Mutating a nanobody against a Heliorestis helix-turn-helix regulator

The nanobody covered a patch of helices and connecting loops on a helix-turn-helix transcriptional regulator from Heliorestis, a surface that mixed hydrophobic side chains with arginines and glutamates. All structures and binding effects described here came from computation, not experiment.

Target: MVNIASRVRDIRINKGIKQADIAEKMGLRHATYNRLETGARRLRAEHIPLIAEALGVTMAQLFGENTVESEETNKS

Starting nanobody: QVQLVEYGGGSVQAGGYLRLSCVASGSISSIVVMGWYRQAPGKERELVASINLFDDTDYADSVKGRFTISRDNAKNTVYLQMNSLKPEDTAVYYCAARRFGSPGYDYWGQGTQVTVSS

Folding the sequences together gives this model.
């Protein structure tokens, strides 16, 4: 079910974060980051914690399903 | 607190080769880019090569095809293989590292001299 690249993209878009901002934080070319989000370039497990930090989410939120959606729904 | 230590500098004849290494220690988990800069006497420091977490590399035009940057994550070490050396490559070579979220290189080594004689 969870495609991590799609999950990363969805979280980024929902938070209003630009691809360029994440790429800059991680020291990547914008195009390289784009390929990570589309799945054209493989995300490596050792790099995922930095992606989670750049998105402002925990690893549980990145791999989990309901926390981001539930938090957004319940936020006053 | 990141410390960078360069190894492998020295003197070599034109056409020769050298391999530099840069060992990183300390709080290295936040390092996202490592690279090599050089500064020749009377010149500004310039980027030679860089490598990121996904092994994307960048090279100065003057070294493309002659120099190769690589990384060994198990040893926290970045290498610069320098082939077909020219007198114009004579400089102090510095290792540099860039942290997550930083706009530039935050950590620098002490530098190692490379001298290429004609």
């Amino acid at each position: 079910m969870v495609n991590i690249a799609s999950r990363v993209r969805d979280i980024r878009i929902n938070k209003g974060i630009k691809q360029a901002d994440i790429a800059e934080k991680m020291g990547l070319r914008h195009a390289t980051y784009n390929r990570l989000e589309t799945g054209a370039r493989r995300l490596r497990a050792e790099h995922i914690p930095l992606i989670a930090e750049a998105l402002g989410v925990t690893m549980a939120q990145l791999f989990g399903e309901n926390t981001v959606e539930s938090e957004e729904t319940n936020k006053s | 607190q990141v410390q960078l230590v360069e190894y492998g500098g020295g003197s070599v004849q034109a056409g020769g080769y050298l391999r530099l290494s840069c060992v990183a220690s300390g709080s290295i988990s936040s390092i996202v880019v490592m690279g090599w800069y050089r500064q020749a006497p009377g010149k500004e420091r310039e980027l030679v090569a860089s490598i990121n977490l996904f092994d994307d590399t960048d090279y100065a035009d003057s070294v493309k095809g002659r120099f190769t940057i690589s990384r060994d994550n198990a040893k926290n070490t970045v290498y610069l293989q320098m082939n077909s050396l020219k007198p114009e490559d004579t400089a102090v070579y510095y290792c540099a590292a860039r942290r997550f979220g930083s706009p530039g290189y935050d950590y620098w080594g002490q530098g190692t001299q490379v001298t290429v004689s004609s």

Numbering runs sequentially along each chain, not by an antibody scheme. Mutations were always in the nanobody, and the residues named as contact partners are the target's. Each variant was built on the template, the best design up to that point.

1. S30R, D56E and R99T changed all three CDRs. Ser30 had no steady contact, Asp56 bonded to Thr32 and Arg41, and Arg99 grazed Lys25. Once they were introduced, the predicted interaction strengthened greatly, and this variant became the template. Arg30 formed a salt bridge with Glu53, Glu56 added bridges to Arg29 and Arg35, and Thr99 remained peripheral. Better charge pairing probably helped, though no mutation could be credited alone.

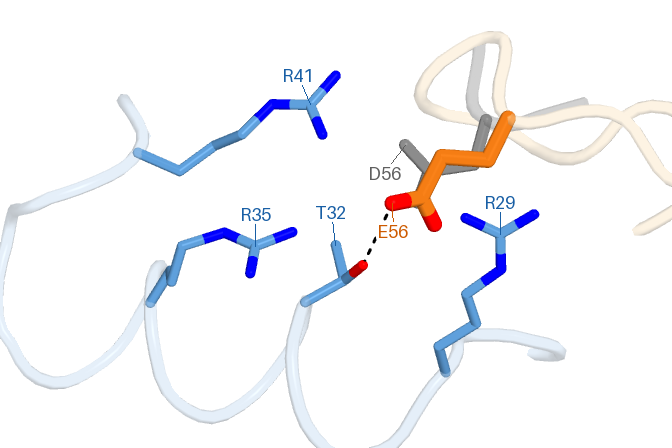
D56E near target Arg29, Thr32, Arg35 and Arg41, with the old side chain gray, the new one orange and target residues blue. Only one of the repeated predictions is pictured each time, with dashes for its possible hydrogen bonds; some don't hold up in repeat predictions, and the text doesn't count them.

2. L53M, E56M and T57I fell in CDR2, where Leu53 packed against His47, Glu56 paired with three arginines, and the Thr57 backbone bonded to Arg29. Relative to the template, this was a far poorer predicted binder. No reliable pose emerged; removing an acid from among arginines was one plausible cause.

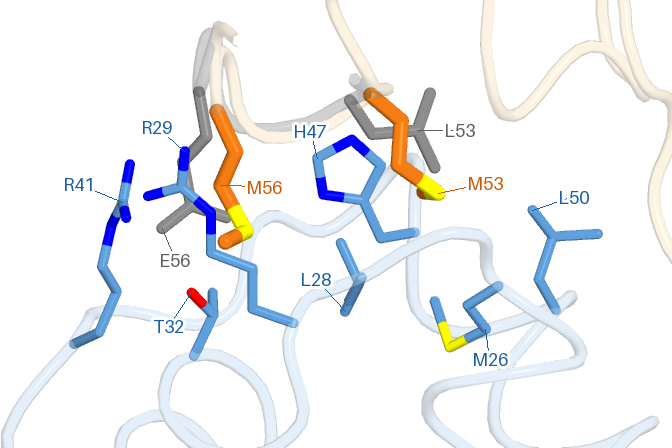
E56M and L53M, overlaid on the template's pose, near target Arg29, Arg41 and His47.

3. F54I and F100R replaced two rings: Phe54 in CDR2 lay against Leu28, Leu36, Arg41 and His47, and Phe100 in CDR3 against Lys25, Met26, Leu50, Glu53 and Ala54. With both engineered in, the target was predicted to find a much looser partner. The nanobody could not be placed confidently, perhaps because two packing sites were disturbed at once.

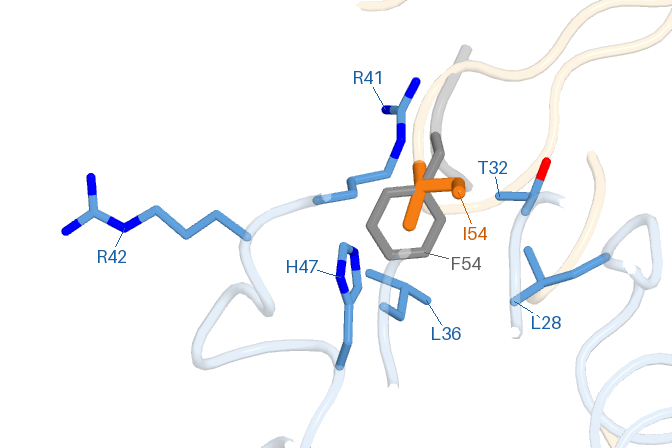
F54I among target Leu28, Leu36, Arg41 and His47.

4. E56D alone shortened the acid that reached Arg29, Thr32, Arg35 and Arg41. Once it was made, the modelled interaction persisted essentially unaltered, and the template stayed. Asp56 kept only the Arg41 bridge, and Thr57 lost its backbone bond. Those extra contacts apparently mattered little, suggesting that the first variant owed more to Arg30 or Thr99.

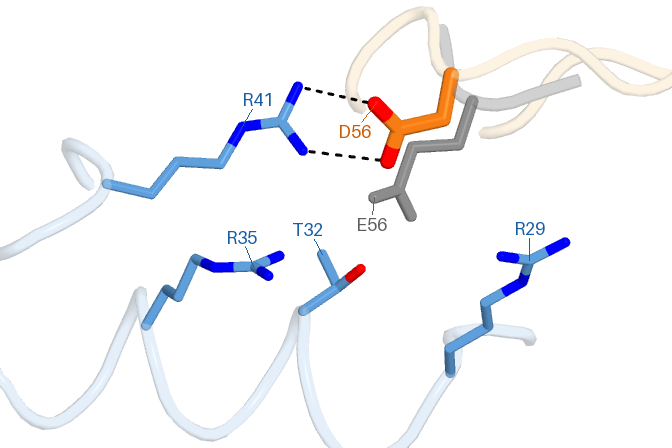
E56D beside target Arg29, Thr32, Arg35 and Arg41.

5. F54W, E56D and R98H altered the ring beside Leu36, the same acid, and a CDR3 arginine that hydrogen-bonded to the Glu24 backbone. They made the nanobody a far poorer predicted binder than the template. Trp54 touched more residues, including Met26 and Arg44, whereas His98 only brushed the surface. Since E56D had been neutral, the bulkier ring or the lost Arg98 bond was probably responsible.

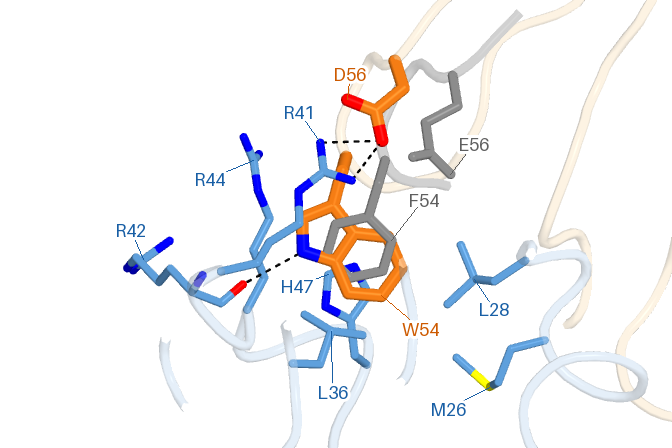
F54W and E56D with target Met26, Leu36, Arg41 and Arg44.

6. F54L alone replaced the ring lying against Leu28, Leu36, Arg41 and His47. With it, the target was predicted to find a tighter partner, and the variant became the template. Leu54 gave up His47 but kept the rest, while nanobody Val32 gained contact with Gly27, and Leu53 with Leu28. The smaller hydrophobic side chain may have let the loops settle closer.

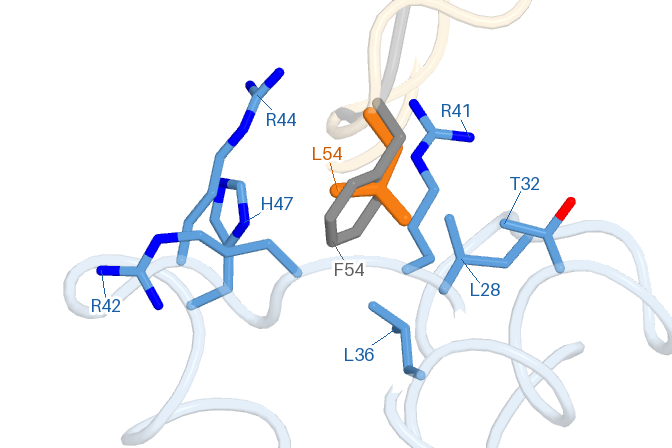
F54L among target Leu28, Leu36, Arg41 and His47.

7. L53Q, D55Y and E56L returned to CDR2. Leu53 packed against Leu28 and His47, Asp55 paired with Arg44, and Glu56 with Arg29 and Arg41. Once all three were introduced, the predicted interaction weakened sharply. There was no dependable pose to inspect, but losing two acids opposite an arginine-rich surface was a likely contributor.

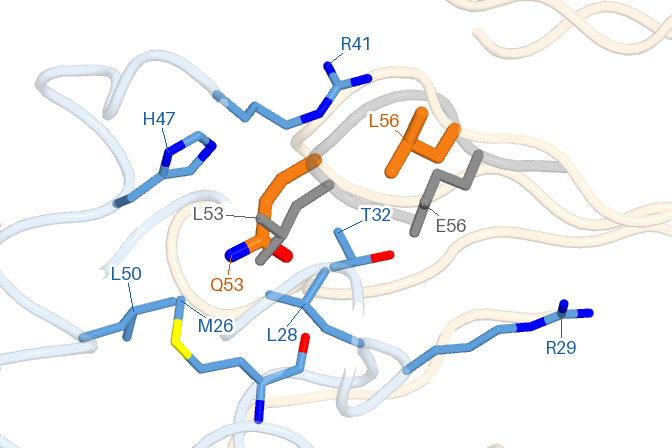
L53Q and E56L near target Leu28, Arg29, Arg41 and His47.

8. L54Y and E56D replaced the leucine on Leu28, Leu36 and Arg41 and the glutamate bridging Arg29 and Arg41. The pair made a better predicted binder and was carried forward as the template. Tyr54 extended the packing to Thr32, Arg44 and His47, and hydrogen-bonded to His47 and the Arg44 backbone. Asp56 still bonded to Thr32 but lost the bridges, and nanobody Asn52 engaged Gly27 and Leu28. Given E56D's earlier neutrality, tyrosine probably supplied the gain by combining packing with polar bonds.

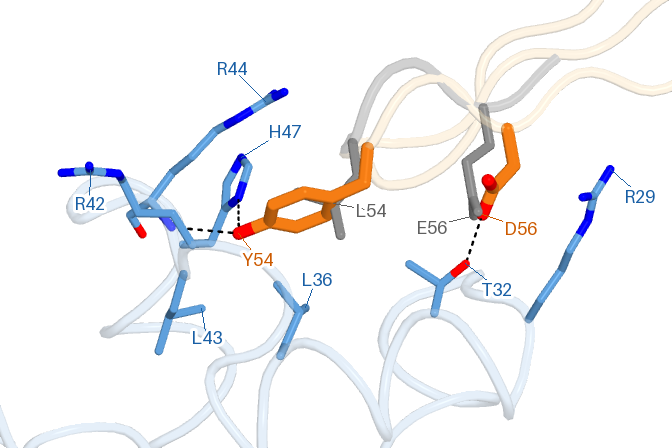
L54Y and E56D with target Arg29, Thr32, Leu36, Arg44 and His47.

9. R98Y alone replaced the arginine bonded to the Glu24 backbone. With this mutation, the target was expected to find the nanobody a much looser partner. Tyr98 scarcely reached Glu24. As with His98, a ring seemed unable to stand in for a long, flexible, positively charged hydrogen-bond donor.

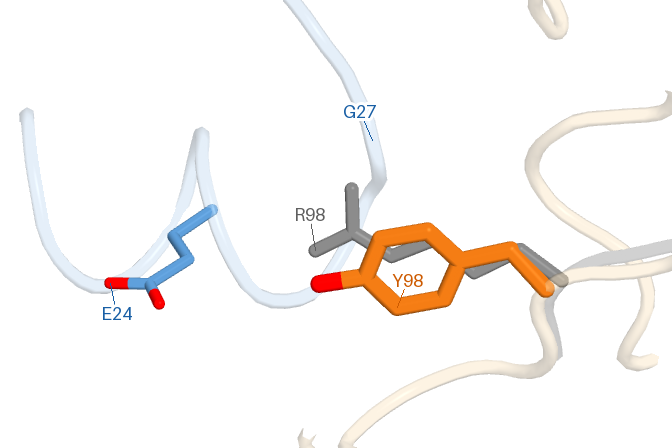
R98Y beside target Glu24 and Gly27.

10. L53V, D55E and F100T changed the leucine on His47, the aspartate paired with Arg44, and the ring spanning Met26 and Leu50. Once they were in place, the modelled interaction weakened greatly. Val53 preserved its contacts and Glu55 added a bridge to Arg41, but Thr100 retained only Leu50 and bonded to the Lys25 backbone. Reduced packing may have contributed, though the contacts did not settle the cause.

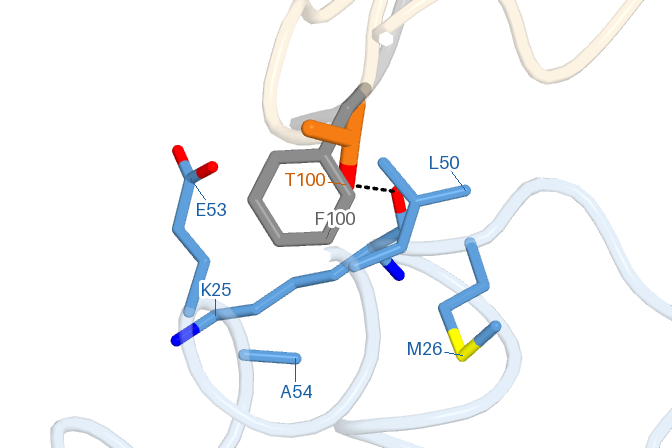
F100T facing target Lys25, Met26, Leu50, Glu53 and Ala54.

11. Y54F and F100L removed the hydroxyl near Arg44 and His47 and the ring over Met26 and Leu50. Against the template, the result was a far poorer predicted binder. Phe54 lost both side-chain hydrogen bonds, and Leu100 no longer reached Leu50 or Ala54. Either loss could have mattered, and a new salt bridge from Arg98 to Glu24 did not compensate.

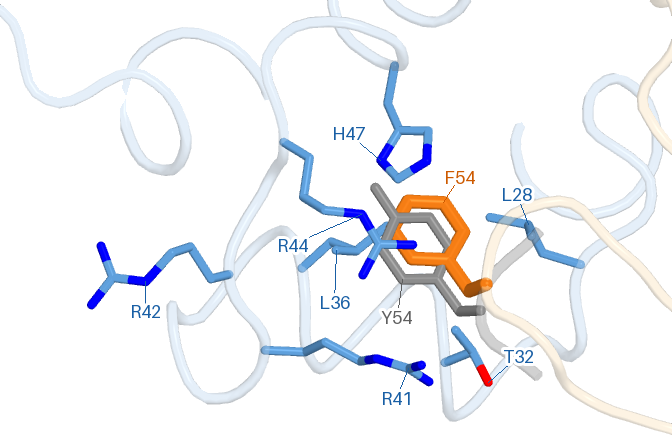
Y54F among target Leu36, Arg41, Arg44 and His47.

12. Y54R, F100L and G101W changed the same two rings and a glycine whose backbone bonded to that of Lys25. So mutated, the nanobody was predicted to be a much looser partner for the target. No convincing pose was found. A positive charge near target arginines and bulk at a close backbone contact were both plausible liabilities.

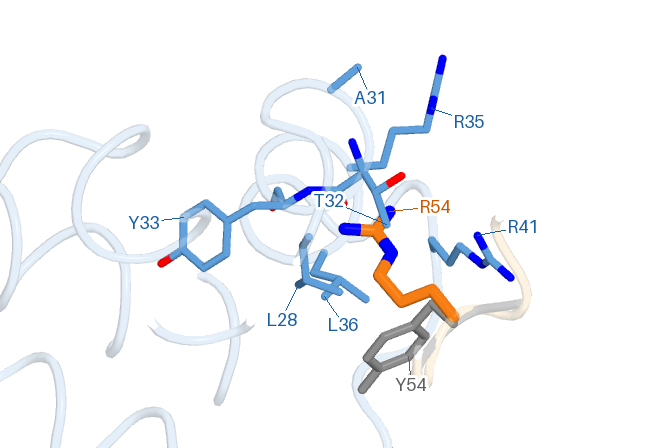
Y54R, superimposed on the template's pose, near target Arg35, Leu36 and Arg41.

13. F100N alone put a small amide in place of the ring touching Lys25, Met26, Leu50, Glu53 and Ala54. Once it was introduced, the predicted interaction remained about the same, and the template kept Phe100. Asn100 packed against Leu50 and hydrogen-bonded to its backbone and to Glu53, while nanobody Arg30 also reached Leu50. Well-placed polar bonds apparently offset the lost packing, so a ring was not essential here.

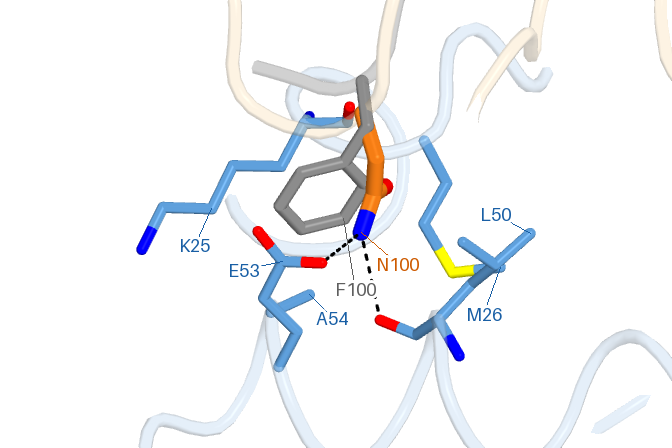
F100N facing target Met26, Leu50 and Glu53.

14. V32L, Y54D and D58L replaced the CDR1 valine on Met26 and Gly27, the tyrosine between Leu36 and His47, and the aspartate paired with Arg29. They made a far poorer predicted binder than the template. Leu32 kept only Met26, Leu58 had no steady contact, and Asp54 bridged to Arg41 but left Leu28, Leu36 and His47. One new charge pair probably could not repay so many losses.

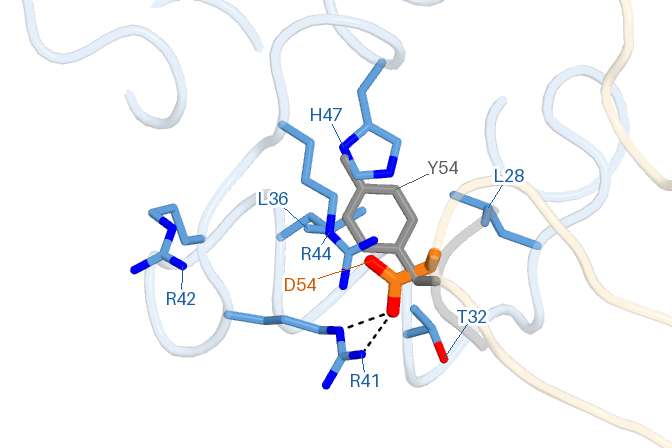
Y54D among target Leu28, Leu36, Arg41 and His47.

15. N52A and Y54Q altered two CDR2 residues that touched Leu28; Asn52 also bonded to the Gly27 backbone. With both engineered in, the target was predicted to find a much looser partner. Ala52 barely met Gly27, and although Gln54 bonded to His47 and the Arg42 and Arg44 backbones, neither covered Leu28. Hydrogen bonds at position 54 seemed insufficient to offset the lost packing and the missing Asn52 bond.

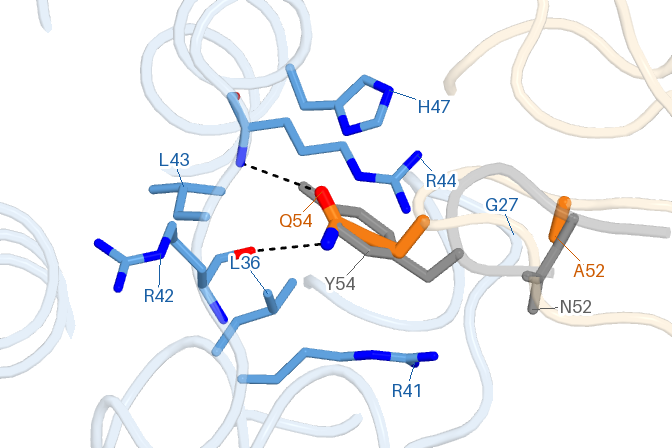
Y54Q and N52A with target Gly27, Arg42, Arg44 and His47.

16. S29G, Y54D and F100W changed a CDR1 serine grazing Leu50, the tyrosine on Leu36 and His47, and the ring over Met26. Once they were introduced, the computed interaction weakened greatly. Gly29 stayed peripheral, and Trp100 lost Met26 but bonded to the Leu50 backbone. Asp54 again traded broad packing for an Arg41 bridge, making it the likeliest cause, though it was never tested alone.

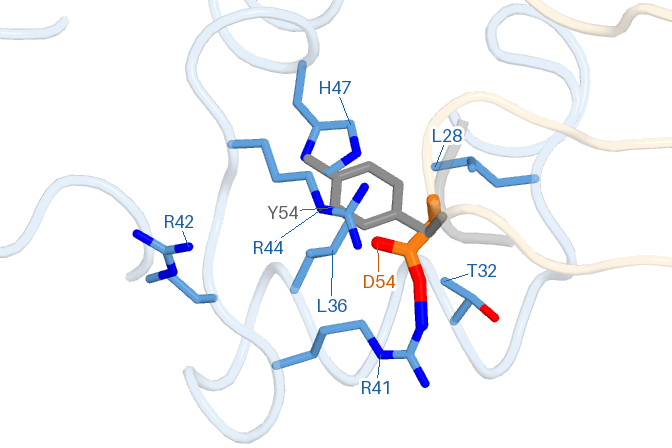
Y54D beside target Thr32, Leu36 and Arg41.

The best design was variant 8, which carried S30R, F54Y and R99T, with position 56 back at aspartate. It had a confidently modelled interface and was predicted to bind far better than the starting nanobody.

Final nanobody: QVQLVEYGGGSVQAGGYLRLSCVASGSISRIVVMGWYRQAPGKERELVASINLYDDTDYADSVKGRFTISRDNAKNTVYLQMNSLKPEDTAVYYCAARTFGSPGYDYWGQGTQVTVSS

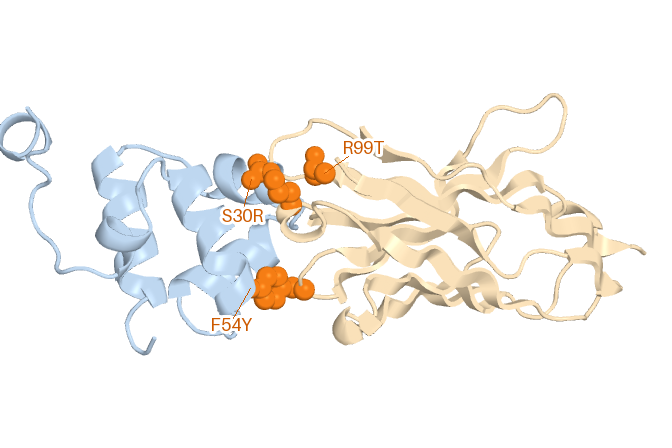
The final complex, with the target pale blue, the nanobody pale orange and side chains differing from the start as orange spheres.

The predictions favored a tyrosine at nanobody position 54, packing against target Leu28 and Leu36 while hydrogen-bonding to His47 and the Arg44 backbone; leucine also served there. Around it, the preferred designs kept Asn52 on Gly27, Leu53 on His47, and acids at 55, 56 and 58 facing the target's arginines, with either aspartate or glutamate at 56. Elsewhere they favored Arg98 at the Glu24 backbone, Arg30 opposite Glu53, Gly101 close to Lys25, and phenylalanine or asparagine at 100. The clearest thing to avoid was swapping Arg98 for a ring. Charge at 54 and removal of the CDR2 acids also looked unfavorable, although both were seen only alongside other mutations.